# Antibody Fv substitutions against a YlxR domain-containing protein

The target was a YlxR domain-containing protein from Bacillota: MKTKKVPMRMCLSCRTMKPKKDLIRIVLSQDNKVLMDLTGKKNGRGAYICDDLECFLKAKKSRNIERTFSVVNDDIIYNDLEEYINRKR

The starting Fv, with its heavy (H:) and light (L:) chains each numbered sequentially, was: VH: EVQLVQSGAEVKKPGSSVKVSCKASGGIFSDQDFSWVRQAPGQGLEWMGVIFPSVDKANYAQKFQGRVTITADESTSTAYMELSSLRSEDTAVYYCARVSPNFYYLDSWGQGTLVTVSS VL: NFMLTQPHSVSESPGKTVTISCTRSSGTYDDNKVQWYQQRPGSAPTTVIYENSQRPSGVPDRFSGSIDSSSNSASLTISGLKTEDEADYYCQSNGDDGNEWVFGGGTKLTVL

Predicted structure:
Amino acid sequence: MKTKKVPMRMCLSCRTMKPKKDLIRIVLSQDNKVLMDLTGKKNGRGAYICDDLECFLKAKKSRNIERTFSVVNDDIIYNDLEEYINRKR
Amino acid sequence: EVQLVQSGAEVKKPGSSVKVSCKASGGIFSDQDFSWVRQAPGQGLEWMGVIFPSVDKANYAQKFQGRVTITADESTSTAYMELSSLRSEDTAVYYCARVSPNFYYLDSWGQGTLVTVSS
Amino acid sequence: NFMLTQPHSVSESPGKTVTISCTRSSGTYDDNKVQWYQQRPGSAPTTVIYENSQRPSGVPDRFSGSIDSSSNSASLTISGLKTEDEADYYCQSNGDDGNEWVFGGGTKLTVL
């Protein structure tokens, strides 16, 4: 029996399709705050980035999160992402 | 806000190729991604592929793999779609469209380019 | 692969409400959102709904979108119909592999 096809999403930074489980979901909340969504179930518009320092640094340099959500953003999401990505280093 | 202006209508013979241009104005070109969608006369919309200029990468619909080449020229802020080995069923209006930043919908459309393939 | 199925045509009188359906053959709209495009005769498509229910700036609030998980269907609802709403309407969604962009066959809306 073939395994069920895993949902794929595109990373904001590298434009590579990867299994959703290997990506960090970022959502724009109703309060116009950009948050990490580790459950995959938070309400809001979602986007994805690799759990990877190179993709994070590219996102921070290019400010692609702000473009994705059309927001003026503080650095909280970038600090939270950096902390999370470095959790096992 | 981005504006997409496409090259003019073309008439082609079967077996030849066509290259349609799509000039983008507004925003930073390399921060934007562009898809091509076609519509045969009286028919629906059909996605052909996408170019990601920031990473110099294109993805194609399986139906067009091997016949379509999608490119971008940052210096002229222009995306291109080239379709080879043309057949009469390739007669269509070809649209370029900007891909949303989250990659799942099209948020701006060019005016379309009619390509007619006839002997 | 999956398909999006729309009715071929719908019609309704000015001032009334119409709903256009888009049924997905496999997968869900929770995972892969639906978009709706309006195409007036002789014109390029324009986006009227994205991500199931969101309106782009400039689209009137009489355009709304919804999904029904039990029937795996999306709906575009246009209230207060105007003659300018006469157009073809296409739904679009994506497959799980990311390179699978699918449009519905389109629905011709006639405003009588």

All structures and outcomes here were computed predictions of binding, not measurements.

## The heavy-chain loops and CDR-L2

The first variant, H:S54I/H:N102A, came out far behind the start in the prediction. H:S54 in CDR-H2 had only grazed target R15, as H:N102 in CDR-H3 had grazed target G46 and T68. With both polar side chains made nonpolar, the Fv could not be placed reliably, so there were no new contacts to explain the loss.

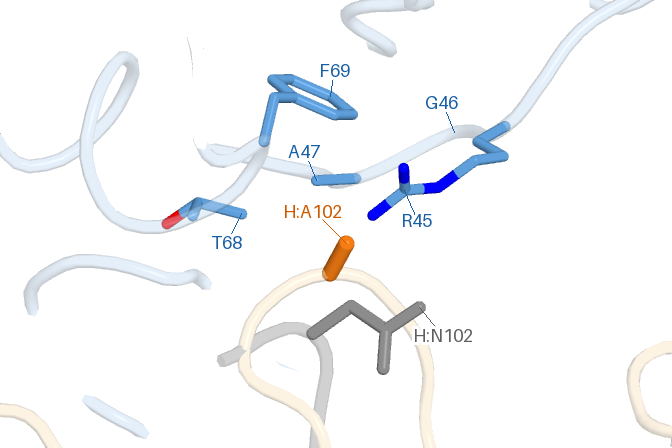
H:N102A near target G46, A47 and T68, with the old side chain gray, the new one orange and target residues blue. Dashes in these pictures mark polar contacts in a single prediction; some don't hold up in repeat predictions, and the text doesn't count them.

H:S100T in CDR-H3 was expected to help and became the current lead. Neither side chain held a target contact, so the added methyl may have acted by shaping the loop. H:N102 now packed against target T68, and H:Y104 hydrogen-bonded to target R9. H:D31 traded its packing and salt bridge with target R67 for a backbone hydrogen bond to target R15, while H:V55 lost contact with that same R15.

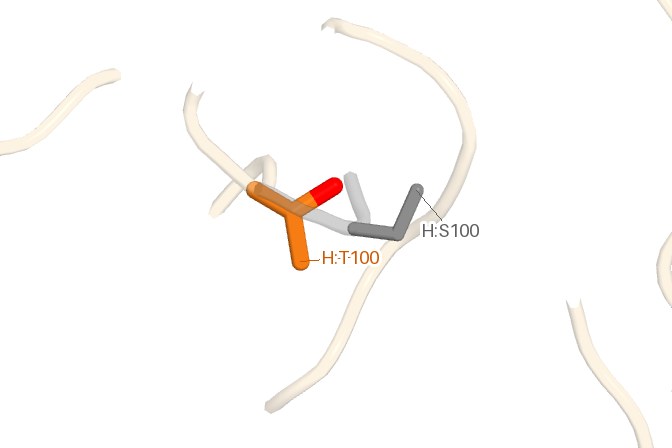
H:S100T, with no target residue close enough to be drawn.

H:S30K/L:Q54Y came out ahead in the prediction, and both substitutions were carried forward. Position H:30 in CDR-H1 had no lasting contact before or after. In CDR-L2, both glutamine and tyrosine lay against target R45, a strand residue, and elsewhere H:V55 regained target R15. An aromatic ring offers arginine a broad packing surface, but neither substitution was tested alone.

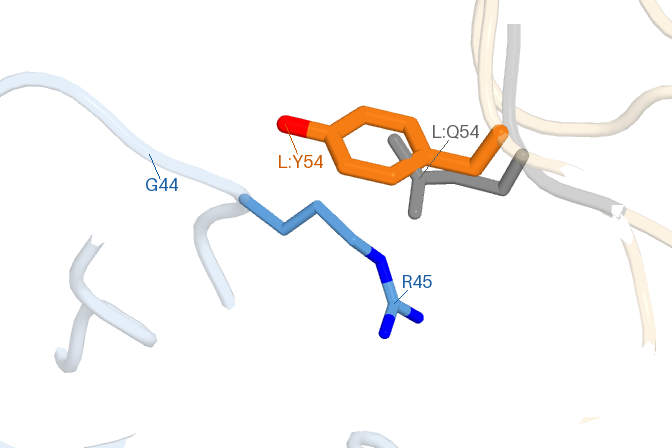
L:Q54Y beside target G44 and R45.

H:S54F/H:T100S was expected to hurt badly and was dropped. The phenylalanine reached helical target S62, and H:D31 recovered its salt bridge to target R67, but H:V55 lost target C14 and H:P101 lost target R67. Bulk in CDR-H2 may have disturbed the neighbouring contacts, although this variant also undid the helpful threonine.

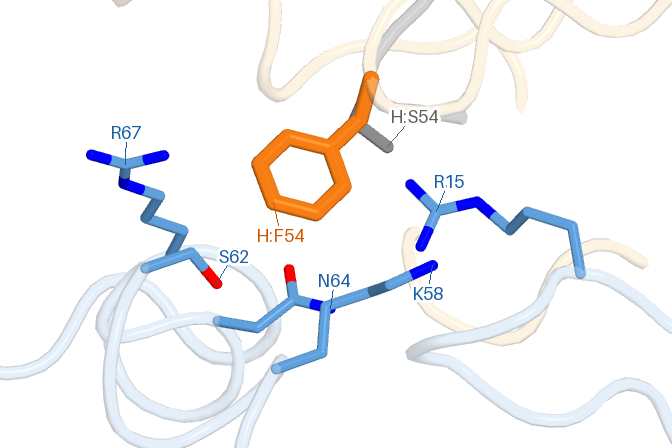
H:S54F near target R15, S62 and R67, with the old binder laid onto the new pose.

## CDR-L1 and CDR-L3 at the target's N-terminal segment

L:D97E left the prediction about level, so the current lead stayed. The CDR-L3 aspartate had brushed target M8 and M17, whereas the longer glutamate formed a salt bridge with target K5. A charge pair on a loop may return little more than it costs in hydration and mobility.

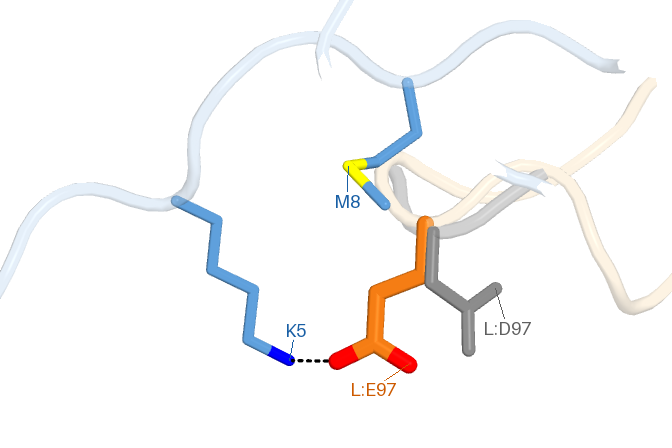
L:D97E with target K5 and M8.

L:T28S in CDR-L1 was expected to make little difference and was not kept. Threonine had no consistent partner and serine only skimmed target K5, suggesting that the methyl mattered little at this edge.

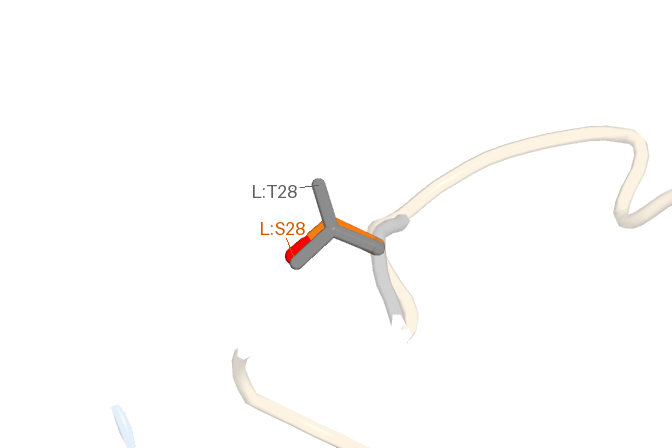
L:T28S, with no target residue within drawing range.

With L:D31A, the prediction again came out about even, and the aspartate stayed. Alanine gave up packing against target P7 but preserved the hydrogen bond to target R9. That bond came from the CDR-L1 backbone, which probably explained why the side chain was dispensable.

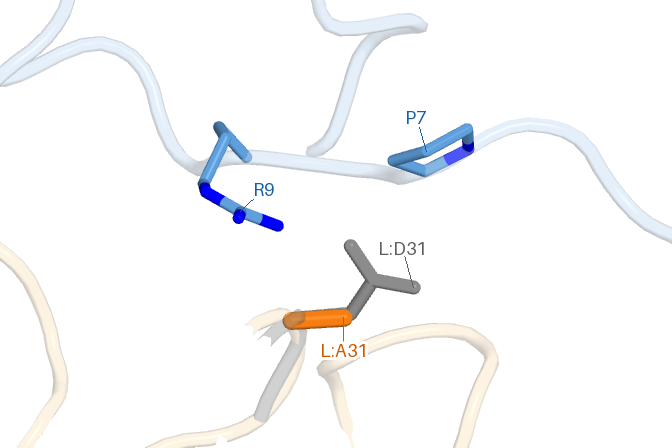
L:D31A next to target P7 and R9.

## CDR-H3 and the two strand arginines, target R15 and R45

H:N102Y/L:D97Y fell far behind the current lead in the prediction. H:Y102 kept the asparagine's contact with target T68, added packing against target L12 and A47, and hydrogen-bonded to the target L12 backbone. L:Y97 rested against target K5. However, the pose shifted, H:P101 lost target R67 and T68, and H:Y104 lost its bond to target R9. Accommodating the rings apparently cost more than their contacts returned.

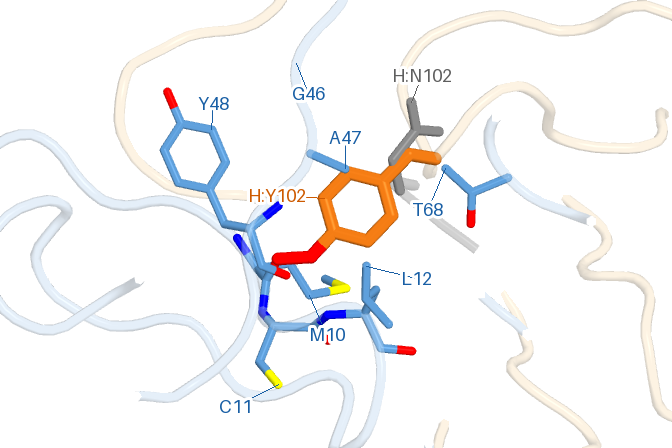
H:N102Y among target L12, G46, A47 and T68.

H:D33E/L:E51M was expected to hurt severely. Both original acids formed salt bridges, H:D33 in CDR-H1 with target R15 and L:E51 in CDR-L2 with target R45. The variant lengthened one and removed the other's charge, and no dependable pose emerged. Disturbing two charge pairs at once was a plausible cause, though their shares could not be separated.

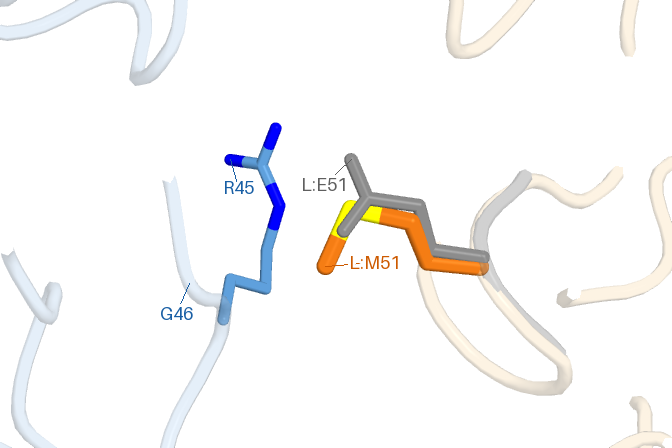
L:E51M near target R45 and G46, with the variant laid onto the earlier design's pose.

The prediction also put H:D33E/L:G27E far behind. H:E33 still paired with target R15, and L:E27 merely grazed target K5 where glycine had no stable contact. Meanwhile H:V55, H:P101 and H:N102 lost their packing against target C14, R67 and T68, respectively. The extra methylene may have kept the salt bridge at its neighbours' expense, although replacing a flexible CDR-L1 glycine could also have mattered.

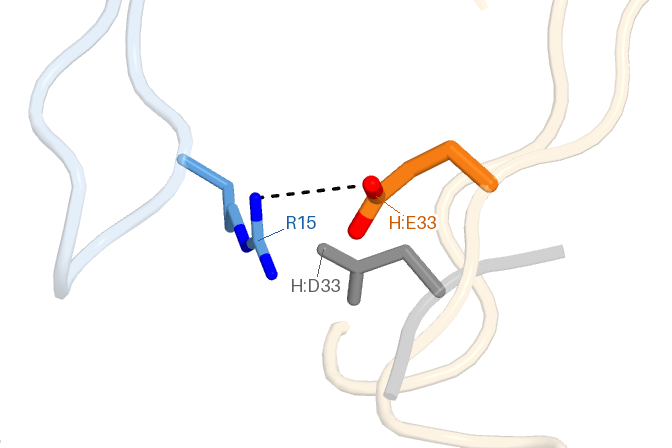
H:D33E facing target R15.

H:Y104T/L:Y50L came out ahead in the prediction and became the current lead. Threonine gave up the CDR-H3 tyrosine's hydrogen bond to target R9, while leucine at framework position L:50 maintained packing against target R45. H:P101 gained target N64, and H:N102 formed a hydrogen bond to the target G46 backbone. Trimming two large rings may have let CDR-H3 settle better, with the credit belonging to the pair.

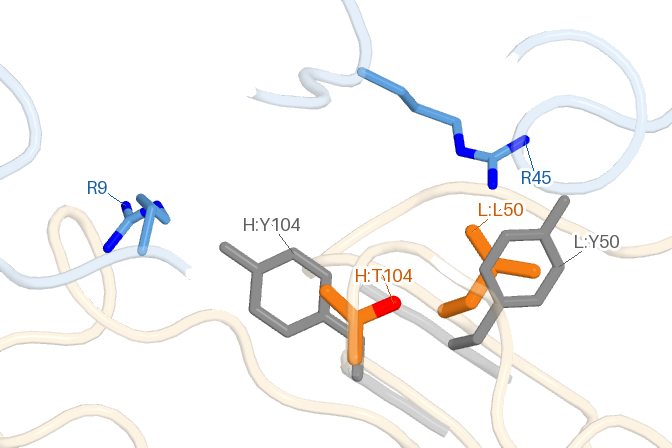
H:Y104T and L:Y50L with target R9 and R45.

H:P101F/L:D31L was expected to hurt greatly. Proline had fitted against helical target N64, R67 and T68, whereas phenylalanine met target T68 and F69, and H:D31 lost its backbone bond to target R67. L:L31 preserved the aspartate's contacts with target P7 and R9. Since that position had also tolerated alanine, losing the compact, loop-stiffening proline was the likelier cause.

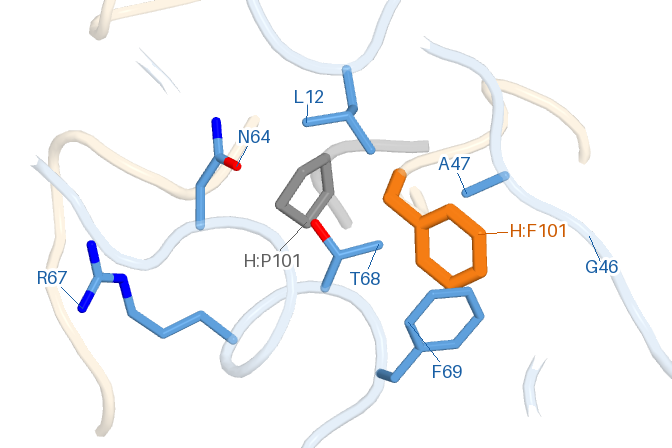
H:P101F alongside target N64, R67, T68 and F69.

## CDR-L2, CDR-H2 and their neighbours

L:Y54Q/L:W101L landed far behind in the prediction. Glutamine still lay against target R45, and neither residue at L:101 in CDR-L3 held a target contact. Even so, H:P101 lost target N64 and L:D96 lost target K5. The tryptophan may have supported the loops from within the Fv, but its removal was confounded with that of the tyrosine.

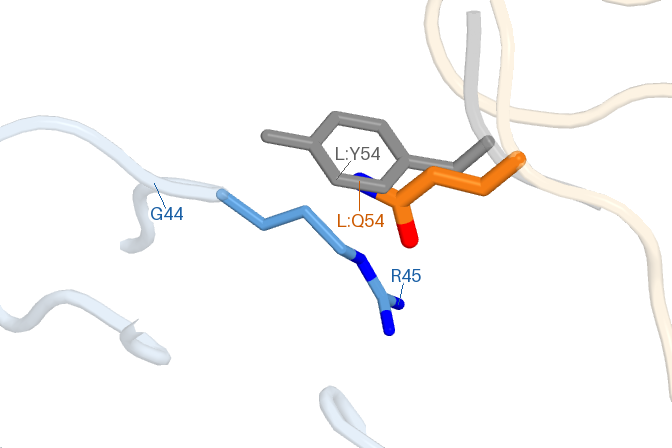
L:Y54Q by target G44 and R45.

On its own, H:F52Q was expected to hurt substantially. The CDR-H2 ring had packed against target M10 and R15, which glutamine scarcely reached. The pose moved, and despite new contacts elsewhere, H:V55 lost target C14 and H:P101 lost target N64. A flexible polar amide seemed a poor replacement for a flat hydrophobic surface against methionine and arginine.

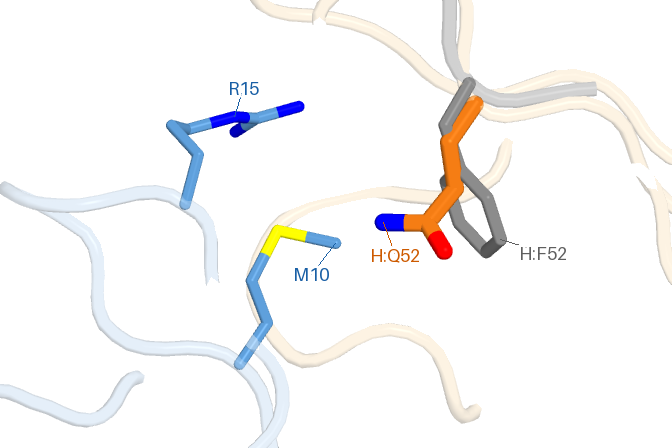
H:F52Q at target M10 and R15, with the old binder laid onto the new pose.

H:N102A/L:L50Y came out behind the current lead in the prediction. Asparagine had bonded to the target G46 backbone and packed against target A47 and T68, while alanine, lacking the amide, only brushed target L12 and T68. The restored tyrosine still met target R45, but L:E51 stopped packing there and H:P101 lost target N64. Either substitution could have contributed.

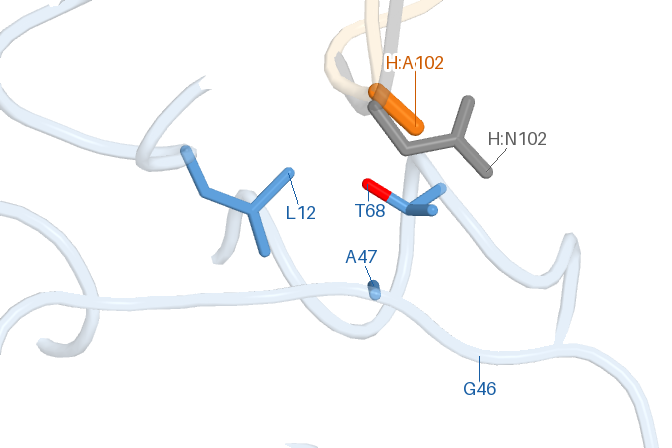
H:N102A with target L12, G46, A47 and T68.

For H:S54K/L:E51D, the predicted result was far behind. Lysine exchanged serine's faint contact with target R15 for an equally faint one with target S62. The shorter acid retained its packing and salt bridge with target R45, but L:L50 lost that arginine and H:V55 lost target C14. Altered geometry around the salt bridge, a long side chain at H:54, or both could have been responsible.

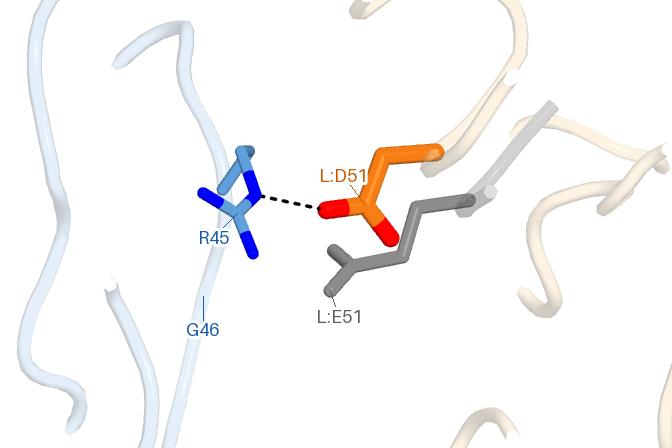
L:E51D near target R45 and G46.

## The whole interface

The best design carried H:S30K/H:S100T/H:Y104T/L:Y50L/L:Q54Y. It came out far ahead of the start in the prediction, with a confidently modelled interface.

Its sequence was: VH: EVQLVQSGAEVKKPGSSVKVSCKASGGIFKDQDFSWVRQAPGQGLEWMGVIFPSVDKANYAQKFQGRVTITADESTSTAYMELSSLRSEDTAVYYCARVTPNFTYLDSWGQGTLVTVSS VL: NFMLTQPHSVSESPGKTVTISCTRSSGTYDDNKVQWYQQRPGSAPTTVILENSYRPSGVPDRFSGSIDSSSNSASLTISGLKTEDEADYYCQSNGDDGNEWVFGGGTKLTVL

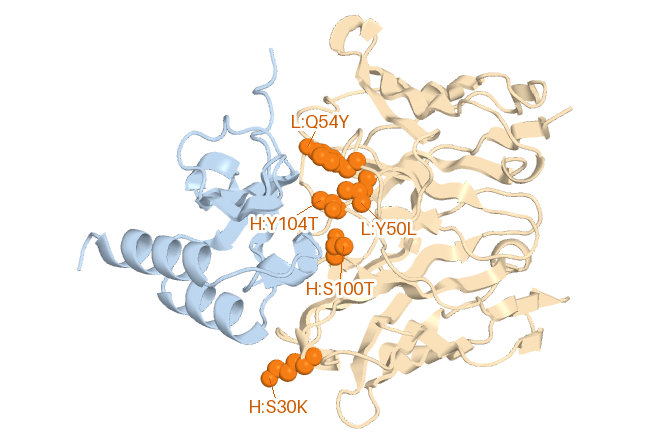
The final complex, with the target pale blue, the binder pale orange and side chains that differ from the start as orange spheres.

The predictions favored giving each of two target arginines an acid plus packing partners. At target R15, that meant a short acid at H:D33, an aromatic ring at H:F52 and a small hydrophobe at H:V55, with H:F52 and H:F103 also covering target M10. At target R45, it meant the longer acid L:E51, flanked by aliphatic L:L50 and aromatic L:Y54.

In CDR-H3, they favored threonine at H:100, compact proline at H:101 against the target helix, and an amide at H:102 for the target G46 backbone. A small residue at H:104 was favored together with leucine at L:50. The light-chain edge near target K5 and P7 tolerated modest substitutions without rewarding them.

The clearest thing to avoid was replacing the H:F52 ring with a polar amide. Paired substitutions also argued, less directly, against enlarging H:S54, replacing H:P101, H:N102 or L:W101, and changing the length of either key acid. New contacts did not improve predicted binding when they came at the cost of CDR-H3's packing against the target helix.